Substitutions in a minibinder against an HTH IS21-type domain-containing protein

The target was the HTH IS21-type domain-containing protein from Proteiniphilum sp. X52.

Target sequence, possibly a single domain of the protein: MDAQGLTSSQRKLIMWYKVKELKSKGLHCVRIAHELGLHRHTVEKYVRMTLEEFQASQAYERDFKHKLDIFEEEVKKKLIKAPYLSCRQVHDHLREGHADFPEVSEKTVFNFVMRIRALPMCVLREKRSAVEREG

Starting binder sequence: NELEESMEDFEEYMENFEIIMAALLSDEESGITEKEFEEFVKVFMEDYEIMLKELEEEMKKSQ

This is the structural model for those sequences.
Amino acid sequence: MDAQGLTSSQRKLIMWYKVKELKSKGLHCVRIAHELGLHRHTVEKYVRMTLEEFQASQAYERDFKHKLDIFEEEVKKKLIKAPYLSCRQVHDHLREGHADFPEVSEKTVFNFVMRIRALPMCVLREKRSAVEREG
Amino acid sequence: NELEESMEDFEEYMENFEIIMAALLSDEESGITEKEFEEFVKVFMEDYEIMLKELEEEMKKSQ
Repeated sequence: MDAQGLTSSQRKLIMWYKVKELKSKGLHCVRIAHELGLHRHTVEKYVRMTLEEFQASQAYERDFKHKLDIFEEEVKKKLIKAPYLSCRQVHDHLREGHADFPEVSEKTVFNFVMRIRALPMCVLREKRSAVEREG
Repeated sequence: NELEESMEDFEEYMENFEIIMAALLSDEESGITEKEFEEFVKVFMEDYEIMLKELEEEMKKSQ
């Protein structure tokens, strides 16, 4: 994820629109998932959602995630160096490192970390790609 | 409501978990060692149990 202003929510909205567009062109969900690098169940979920339903689901996430957005890069760096840290361990590290760490539920932090971890498959690949580029 | 919120939180967790596992299992380029994979599964299962227990508590309240 690019720190320049594309949040997870913005990427999901873009992906939701892309799913709808490809579906309207007649592609089946399995093909759409392959084209966009999404899981089939995500595509099936998005196909069934209206824009209003999608926005409602993202508004819920935004209300809680807003307080955590500033920590996204730090968490990405932690997961690059130690991909197997649990959500609980990451949460503990953030609280230990930030006296002003916001009051959010453990579930909110777990899902925040899991969303970032889903993209660290890209981060693990990024680390690997950098090594291959040297070759 | 609280049950609905808990179900949504659990579904989100499972969705992201599924994405991660699909990437690890189907991507030949991951480069993850057997030991690294085992550690990942262990920590994921611990967090999963926490999420599941919380969902079960909300379901009990809503019976």

All structures were modeled, and the changes in binding estimated from them have not been tested by experiment.

The first candidate changed F to Y at position 40, in the binder's second helix. The model could not place the starting design reliably on the target, so F40 had no assignable contacts. Predicted binding was essentially unchanged. The added hydroxyl left the placement uncertain, and the starting design remained the parent, the best design so far and the basis for the next candidate.

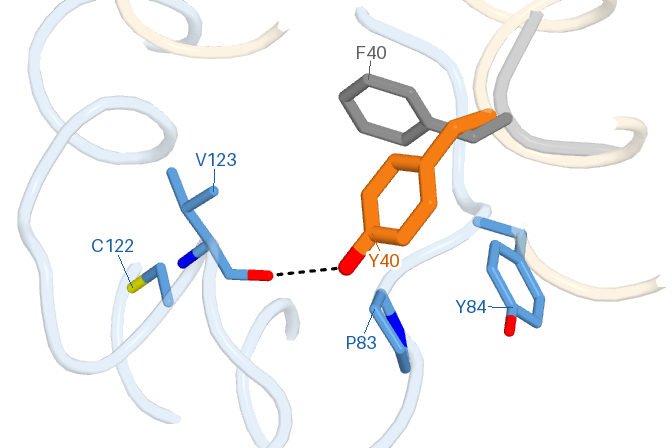
F to Y at binder position 40, with the old binder laid onto the new pose, the old side chain gray, the new one orange, and target P83, Y84, C122 and V123 blue. Each close-up shows one of several predicted models, with close polar atoms joined by dashes; a bond that most other predictions lack is treated as absent in the text.

The second candidate changed E to M at position 54, further along the same helix, where the glutamate likewise had no assignable partner. Predicted binding improved, and this candidate became the parent. The binder now took a defined position, with M54 lying against target K107. Although glutamate could in principle pair with a lysine, the result suggested that this site preferred a nonpolar side chain along the lysine's hydrocarbon stem.

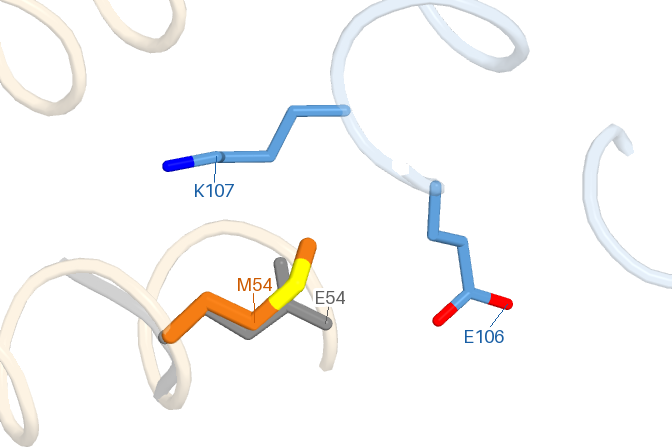
E to M at binder position 54, with target E106 and K107 and the old binder laid onto the new pose.

The third candidate combined D to K at position 9 with D to E at position 47. In the binder's first helix, D9 rested against target K107 and made a backbone hydrogen bond to target N111. In the second, D47 touched target S86, C87 and F110 and hydrogen-bonded to the C87 backbone. Predicted affinity was much lower, and the parent was kept. The model no longer settled on a complex. A lysine might have been repelled by target K107, and a longer acid might have overshot the C87 backbone, but the two effects could not be separated.

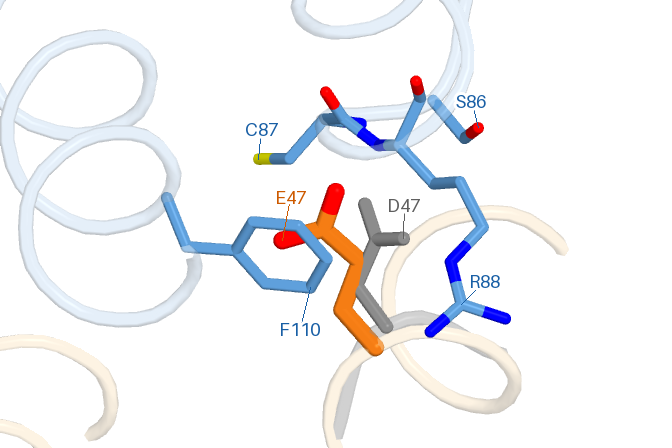
D to E at binder position 47, laid onto the parent's pose beside target S86, C87, R88 and F110.

The fourth candidate carried Y to F at position 13, A to N at position 23, F to M at position 40 and M to E at position 54. Binder Y13 lay against target M114 and made a backbone hydrogen bond to target N111. Binder A23 touched target V123, F40 touched target P83 and Y84, and M54 touched target K107. By the model, this candidate was less likely to bind, and it was dropped. Its placement was uncertain. Undoing the helpful methionine at position 54 was a plausible cause, though the other substitutions may have contributed.

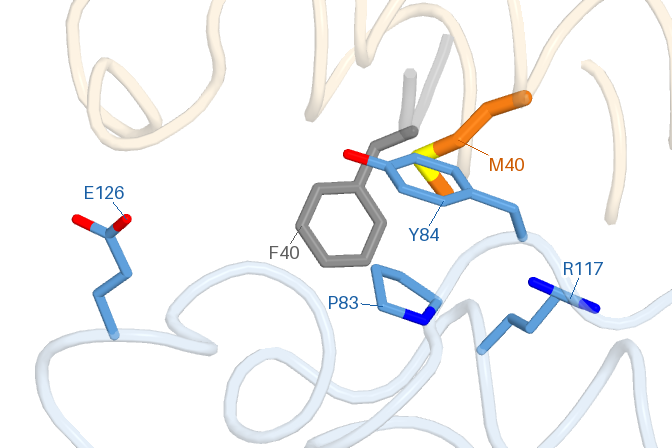
F to M at binder position 40, with target P83, Y84, R117 and E126.

The fifth candidate paired M to I at position 7 with E to K at position 29. Binder M7 touched target H39, while E29, in the loop between the binder's helices, had no consistent partner. Predicted binding stayed about the same, so the parent was retained. Neither new side chain held a contact with the target, which suggested that the H39 contact and the charge at this loop position mattered little in this parent.

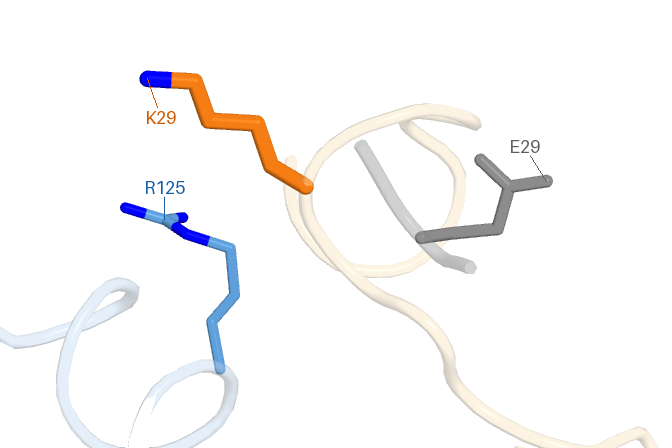
E to K at binder position 29, with target R125 and the old binder laid onto the new pose.

The sixth candidate changed only E to S at position 36, where the binder's second helix leaned on target Y84. Predicted binding was sharply reduced, and the substitution was discarded. No dependable complex emerged. Serine was probably too short to cover the tyrosine ring, and its weaker preference for helices may also have loosened this stretch of the binder.

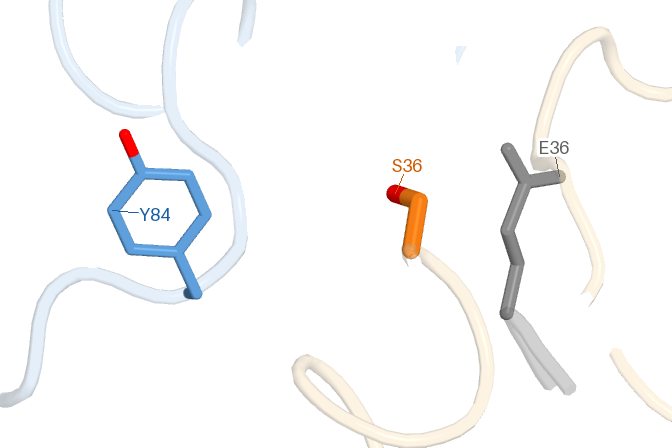
E to S at binder position 36, with target Y84.

The seventh candidate changed D to S at position 47, replacing the aspartate that sat against target S86, C87 and F110 and bonded to the C87 backbone. The model rated it far less likely to bind, and the parent stood. The binder again lacked a defined position. A short carboxylate is well suited to accepting a hydrogen bond from an exposed backbone amide at the start of a helix, where target C87 lay. Serine, shorter and uncharged, probably could not fill that role.

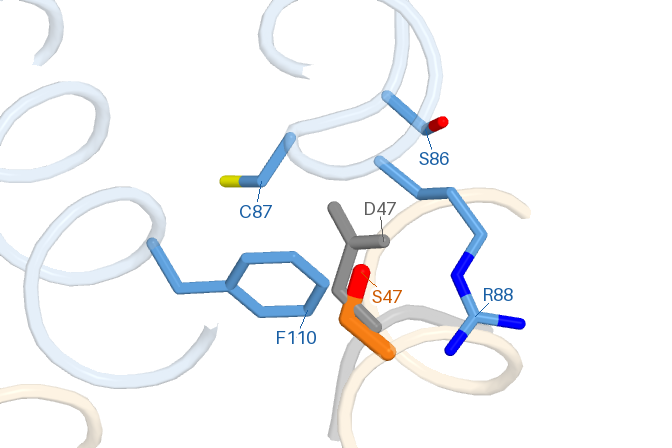
D to S at binder position 47, laid onto the parent's pose beside target S86, C87, R88 and F110.

The eighth candidate combined F to E at position 17 with S to P at position 26. Binder F17, in the first helix, only grazed target M114, and the loop residue S26 had no regular contact. Predicted affinity fell steeply, and neither substitution was kept. The model could not place this binder with confidence, which the sparse contacts did not explain. A charge in place of an aromatic ring might have disturbed the binder's own packing, or proline might have distorted its loop.

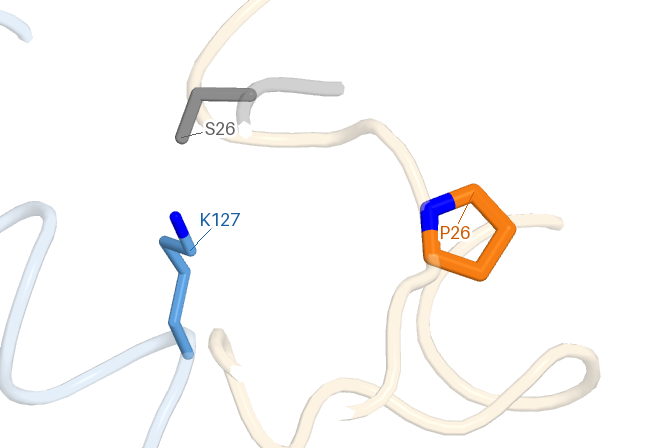
S to P at binder position 26, laid onto the parent's pose with target K127.

The ninth candidate carried M to F at position 7, F to K at position 17, A to P at position 23 and E to K at position 39. The old residues touched target H39, M114 (only lightly), V123 and Y84, respectively. Predicted binding was greatly reduced, leaving the parent in place. There was no reliable complex to inspect. Proline within a helix and another charge at position 17 were both plausible threats to the fold, but neither was tested alone.

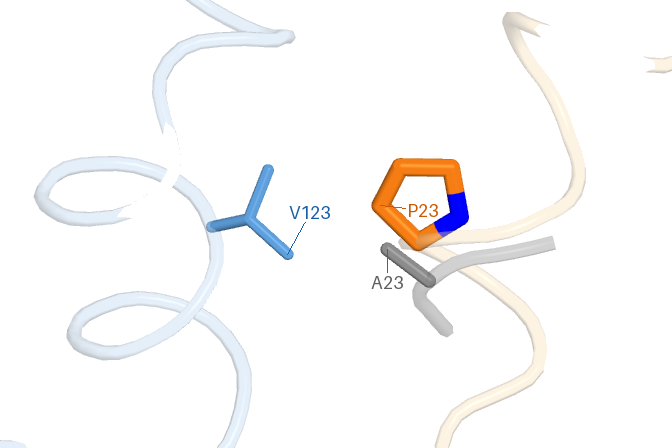
A to P at binder position 23, laid onto the parent's pose with target V123.

The tenth candidate changed L to V at position 24, near the end of the binder's first helix, where leucine had no persistent contact with the target. Predicted affinity was lower, and leucine was retained. The placement became uncertain, for reasons the contacts did not reveal. The smaller valine may have supported the packing between the binder's helices less well.

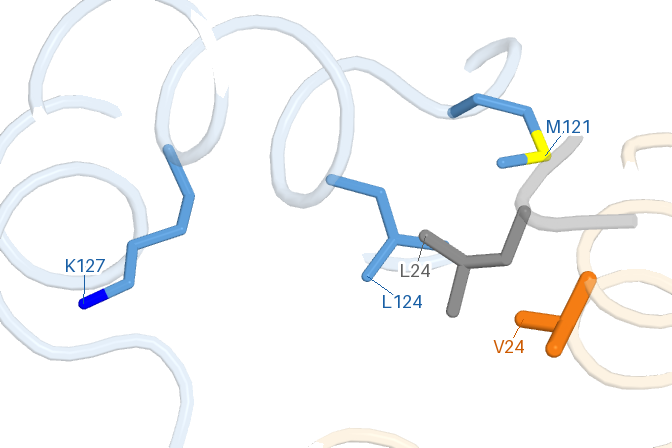
L to V at binder position 24, with target M121, L124 and K127.

The eleventh candidate paired G to Q at position 31 with M to Q at position 54. Binder G31 sat in the loop without a stable target partner, and M54 lay on target K107. This pair reduced predicted binding and was set aside. The complex was poorly defined, as it had been whenever position 54 held glutamate. That fitted a preference for a nonpolar residue there, although losing the flexible glycine could also have mattered.

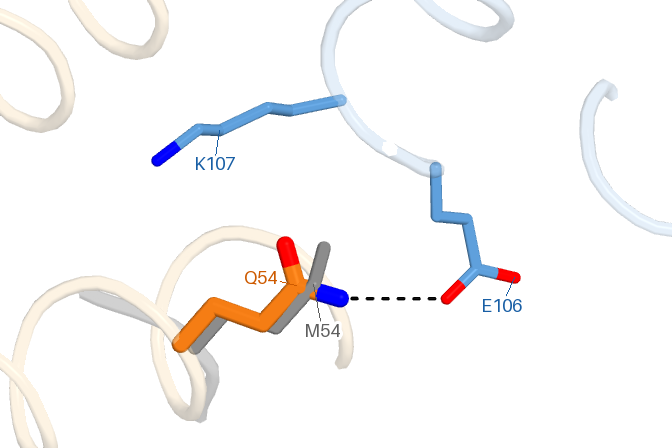
M to Q at binder position 54, with target E106 and K107.

The twelfth candidate combined Y to F at position 13 with E to R at position 39. Binder Y13 touched target M114 and made a backbone hydrogen bond to target N111, while E39 rested on target Y84. Predicted binding improved greatly, and both substitutions joined M54 in the new parent. F13 and R39 kept the same partners as the residues they replaced, and binder M7 lost its contact with target H39, so the contacts did not account for the gain. Phenylalanine may have suited the nonpolar surface at target M114, or arginine may have lain more favorably against the Y84 ring. Neither could be credited alone.

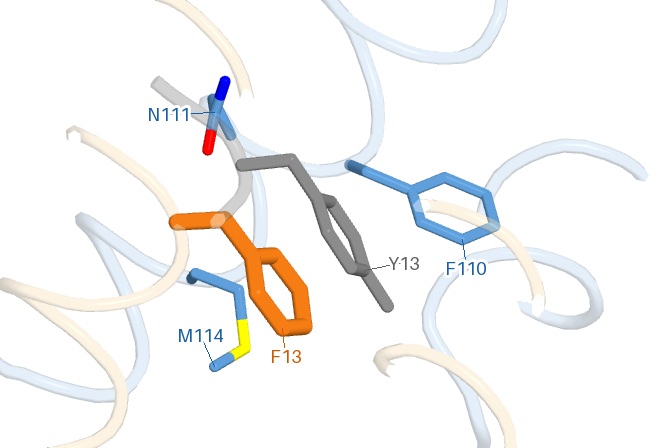
Y to F at binder position 13, with target F110, N111 and M114.

The thirteenth candidate carried M to I at position 7, A to Y at position 23, L to I at position 24 and F to V at position 44. In the current parent, the first three had no lasting target contacts, and binder F44 lay against target R117. Predicted affinity was higher, and all four substitutions passed into the new parent.

The binder shifted on the target. Its I7 touched target H39 and H41, Y23 lay against target R125 and hydrogen-bonded to it, I24 still had no regular partner, and V44 kept the contact with target R117. Elsewhere, binder F13 reached target F110 and binder D47 gained a salt bridge to target R117, while binder F40 lost target Y84 and binder E8 came close to the like-charged target E61. The gain may have come from anchoring both ends of the first helix, or from the smaller valine making room for the salt bridge. I7 had held no contact in the fifth candidate, so its role appeared to depend on the surrounding design.

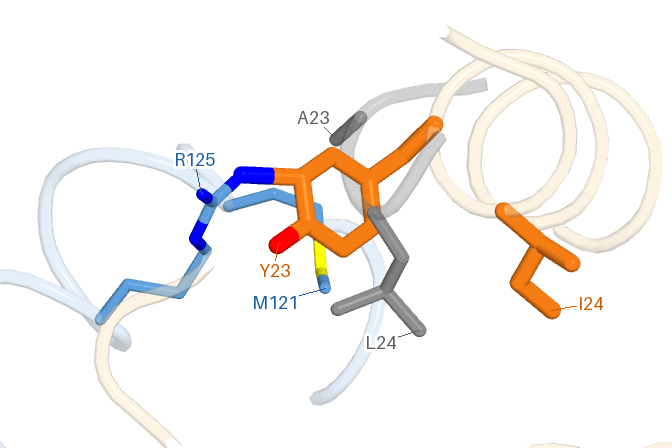
A to Y at binder position 23 and L to I at position 24, with target M121 and R125 and the old binder laid onto the new pose.

The fourteenth candidate paired E to K at position 18 with V to T at position 43. Binder E18 had no consistent target contact, and V43 sat against Y84 and S86 in a target loop. The candidate was about as likely to bind as the parent, by the model, and was not adopted. K18 also found no steady partner. T43 kept valine's contacts and added a hydrogen bond to the target Y84 backbone, but binder Y23 no longer packed against target R125, nor binder M54 against target F110. These losses, or the cost of taking a hydroxyl out of water, may have offset the new bond.

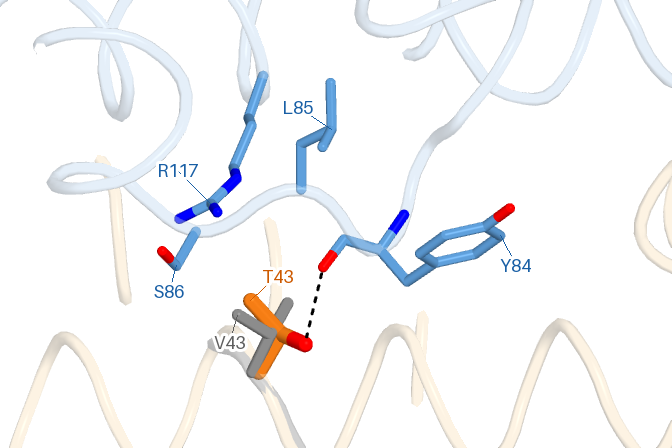
V to T at binder position 43, with target Y84, L85, S86 and R117 and the old binder laid onto the new pose.

The fifteenth candidate changed F to L at position 40, where the ring rested on target P83. Predicted affinity was far lower, and phenylalanine stayed. L40 touched target Y84 instead, and packing was lost between binder I7 and target H41, binder V44 and target R117, and binder M54 and target F110. Aromatic rings stack well on proline, and the spread of these losses suggested that F40 helped seat the whole binder. Tyrosine had been tried only in a design with no defined placement, so that result said little about this contact.

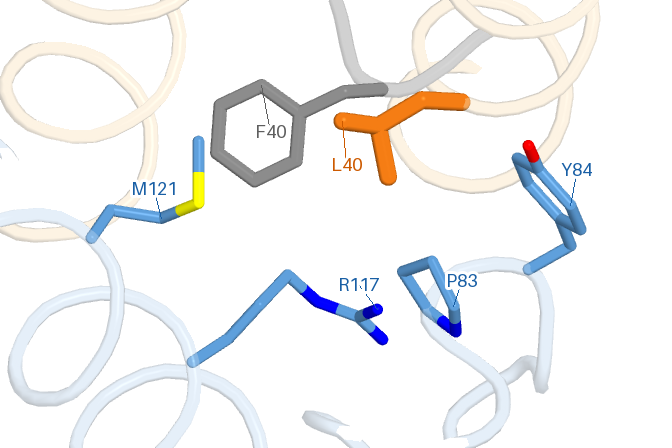
F to L at binder position 40, with target P83, Y84, R117 and M121.

The sixteenth candidate carried F to A at position 13, E to M at position 29, F to S at position 40 and D to G at position 47. Binder F13 touched target F110 and M114 and made a backbone hydrogen bond to target N111. Binder E29 now made a backbone hydrogen bond to target R125, F40 lay on target P83, and D47 engaged target S86, C87, F110 and R117. Predicted binding was strongly reduced, and the parent was kept. The model found no trustworthy placement. Removing two aromatic rings and the aspartate together probably stripped away much of the interface, though their shares could not be assigned.

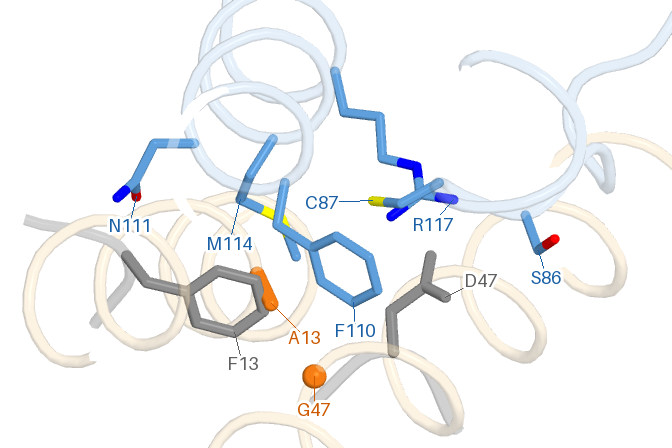
D to G at binder position 47 and F to A at position 13, laid onto the parent's pose with target S86, C87, F110, N111, M114 and R117.

The best design overall was the thirteenth candidate, which differed from the start by carrying I7, F13, Y23, I24, R39, V44 and M54. Its predicted binding was greatly improved over the starting design, and its interface was modeled with confidence.

Final binder sequence: NELEESIEDFEEFMENFEIIMAYILSDEESGITEKEFERFVKVVMEDYEIMLKMLEEEMKKSQ

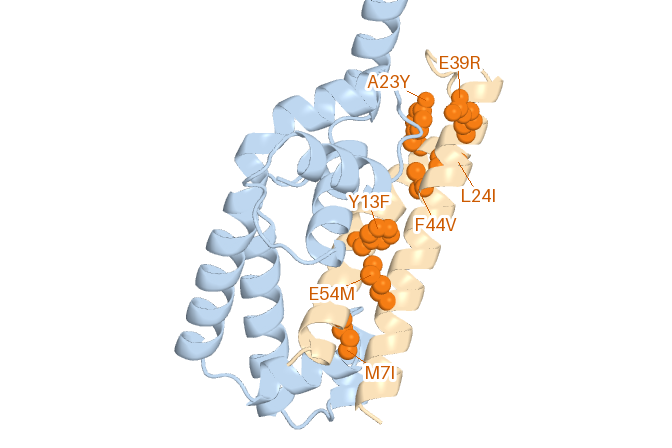
The whole final complex, with the target pale blue, the binder pale orange and the side chains that differ from the start as orange spheres.

The predictions favored a binder that engaged this target with both helices, and the clearest evidence came from single substitutions in the second. They favored aspartate at position 47, bonded to the target C87 backbone and paired with target R117; phenylalanine over leucine at position 40, on target P83; and methionine over glutamate at position 54, against target E106, K107 and F110. Glutamate was also strongly preferred to serine at position 36 in an earlier parent, although it was not part of the final interface. Binder V43, I50 and M51 supplied further nonpolar packing, with threonine apparently tolerated at 43 and the other two never varied.

On the weaker evidence of combined substitutions, the predictions favored phenylalanine at 13 against target F110 and M114, arginine at 39 against target Y84, isoleucine at 7 against target H39 and H41, tyrosine at 23 against target R125, and valine at 44 against target R117. Binder E4, E8 and E12 formed modeled salt bridges with target R48, K45 and K65, respectively, but were not tested. The predictions argued against shrinking the side chains at 36, 40 and 47, placing a polar residue at 54, or using valine at 24, even though that position had no steady hold on the target. They also disfavored combinations that put a charge at 17 together with proline at 23 or 26, probably because the interface depended on the binder keeping its own fold.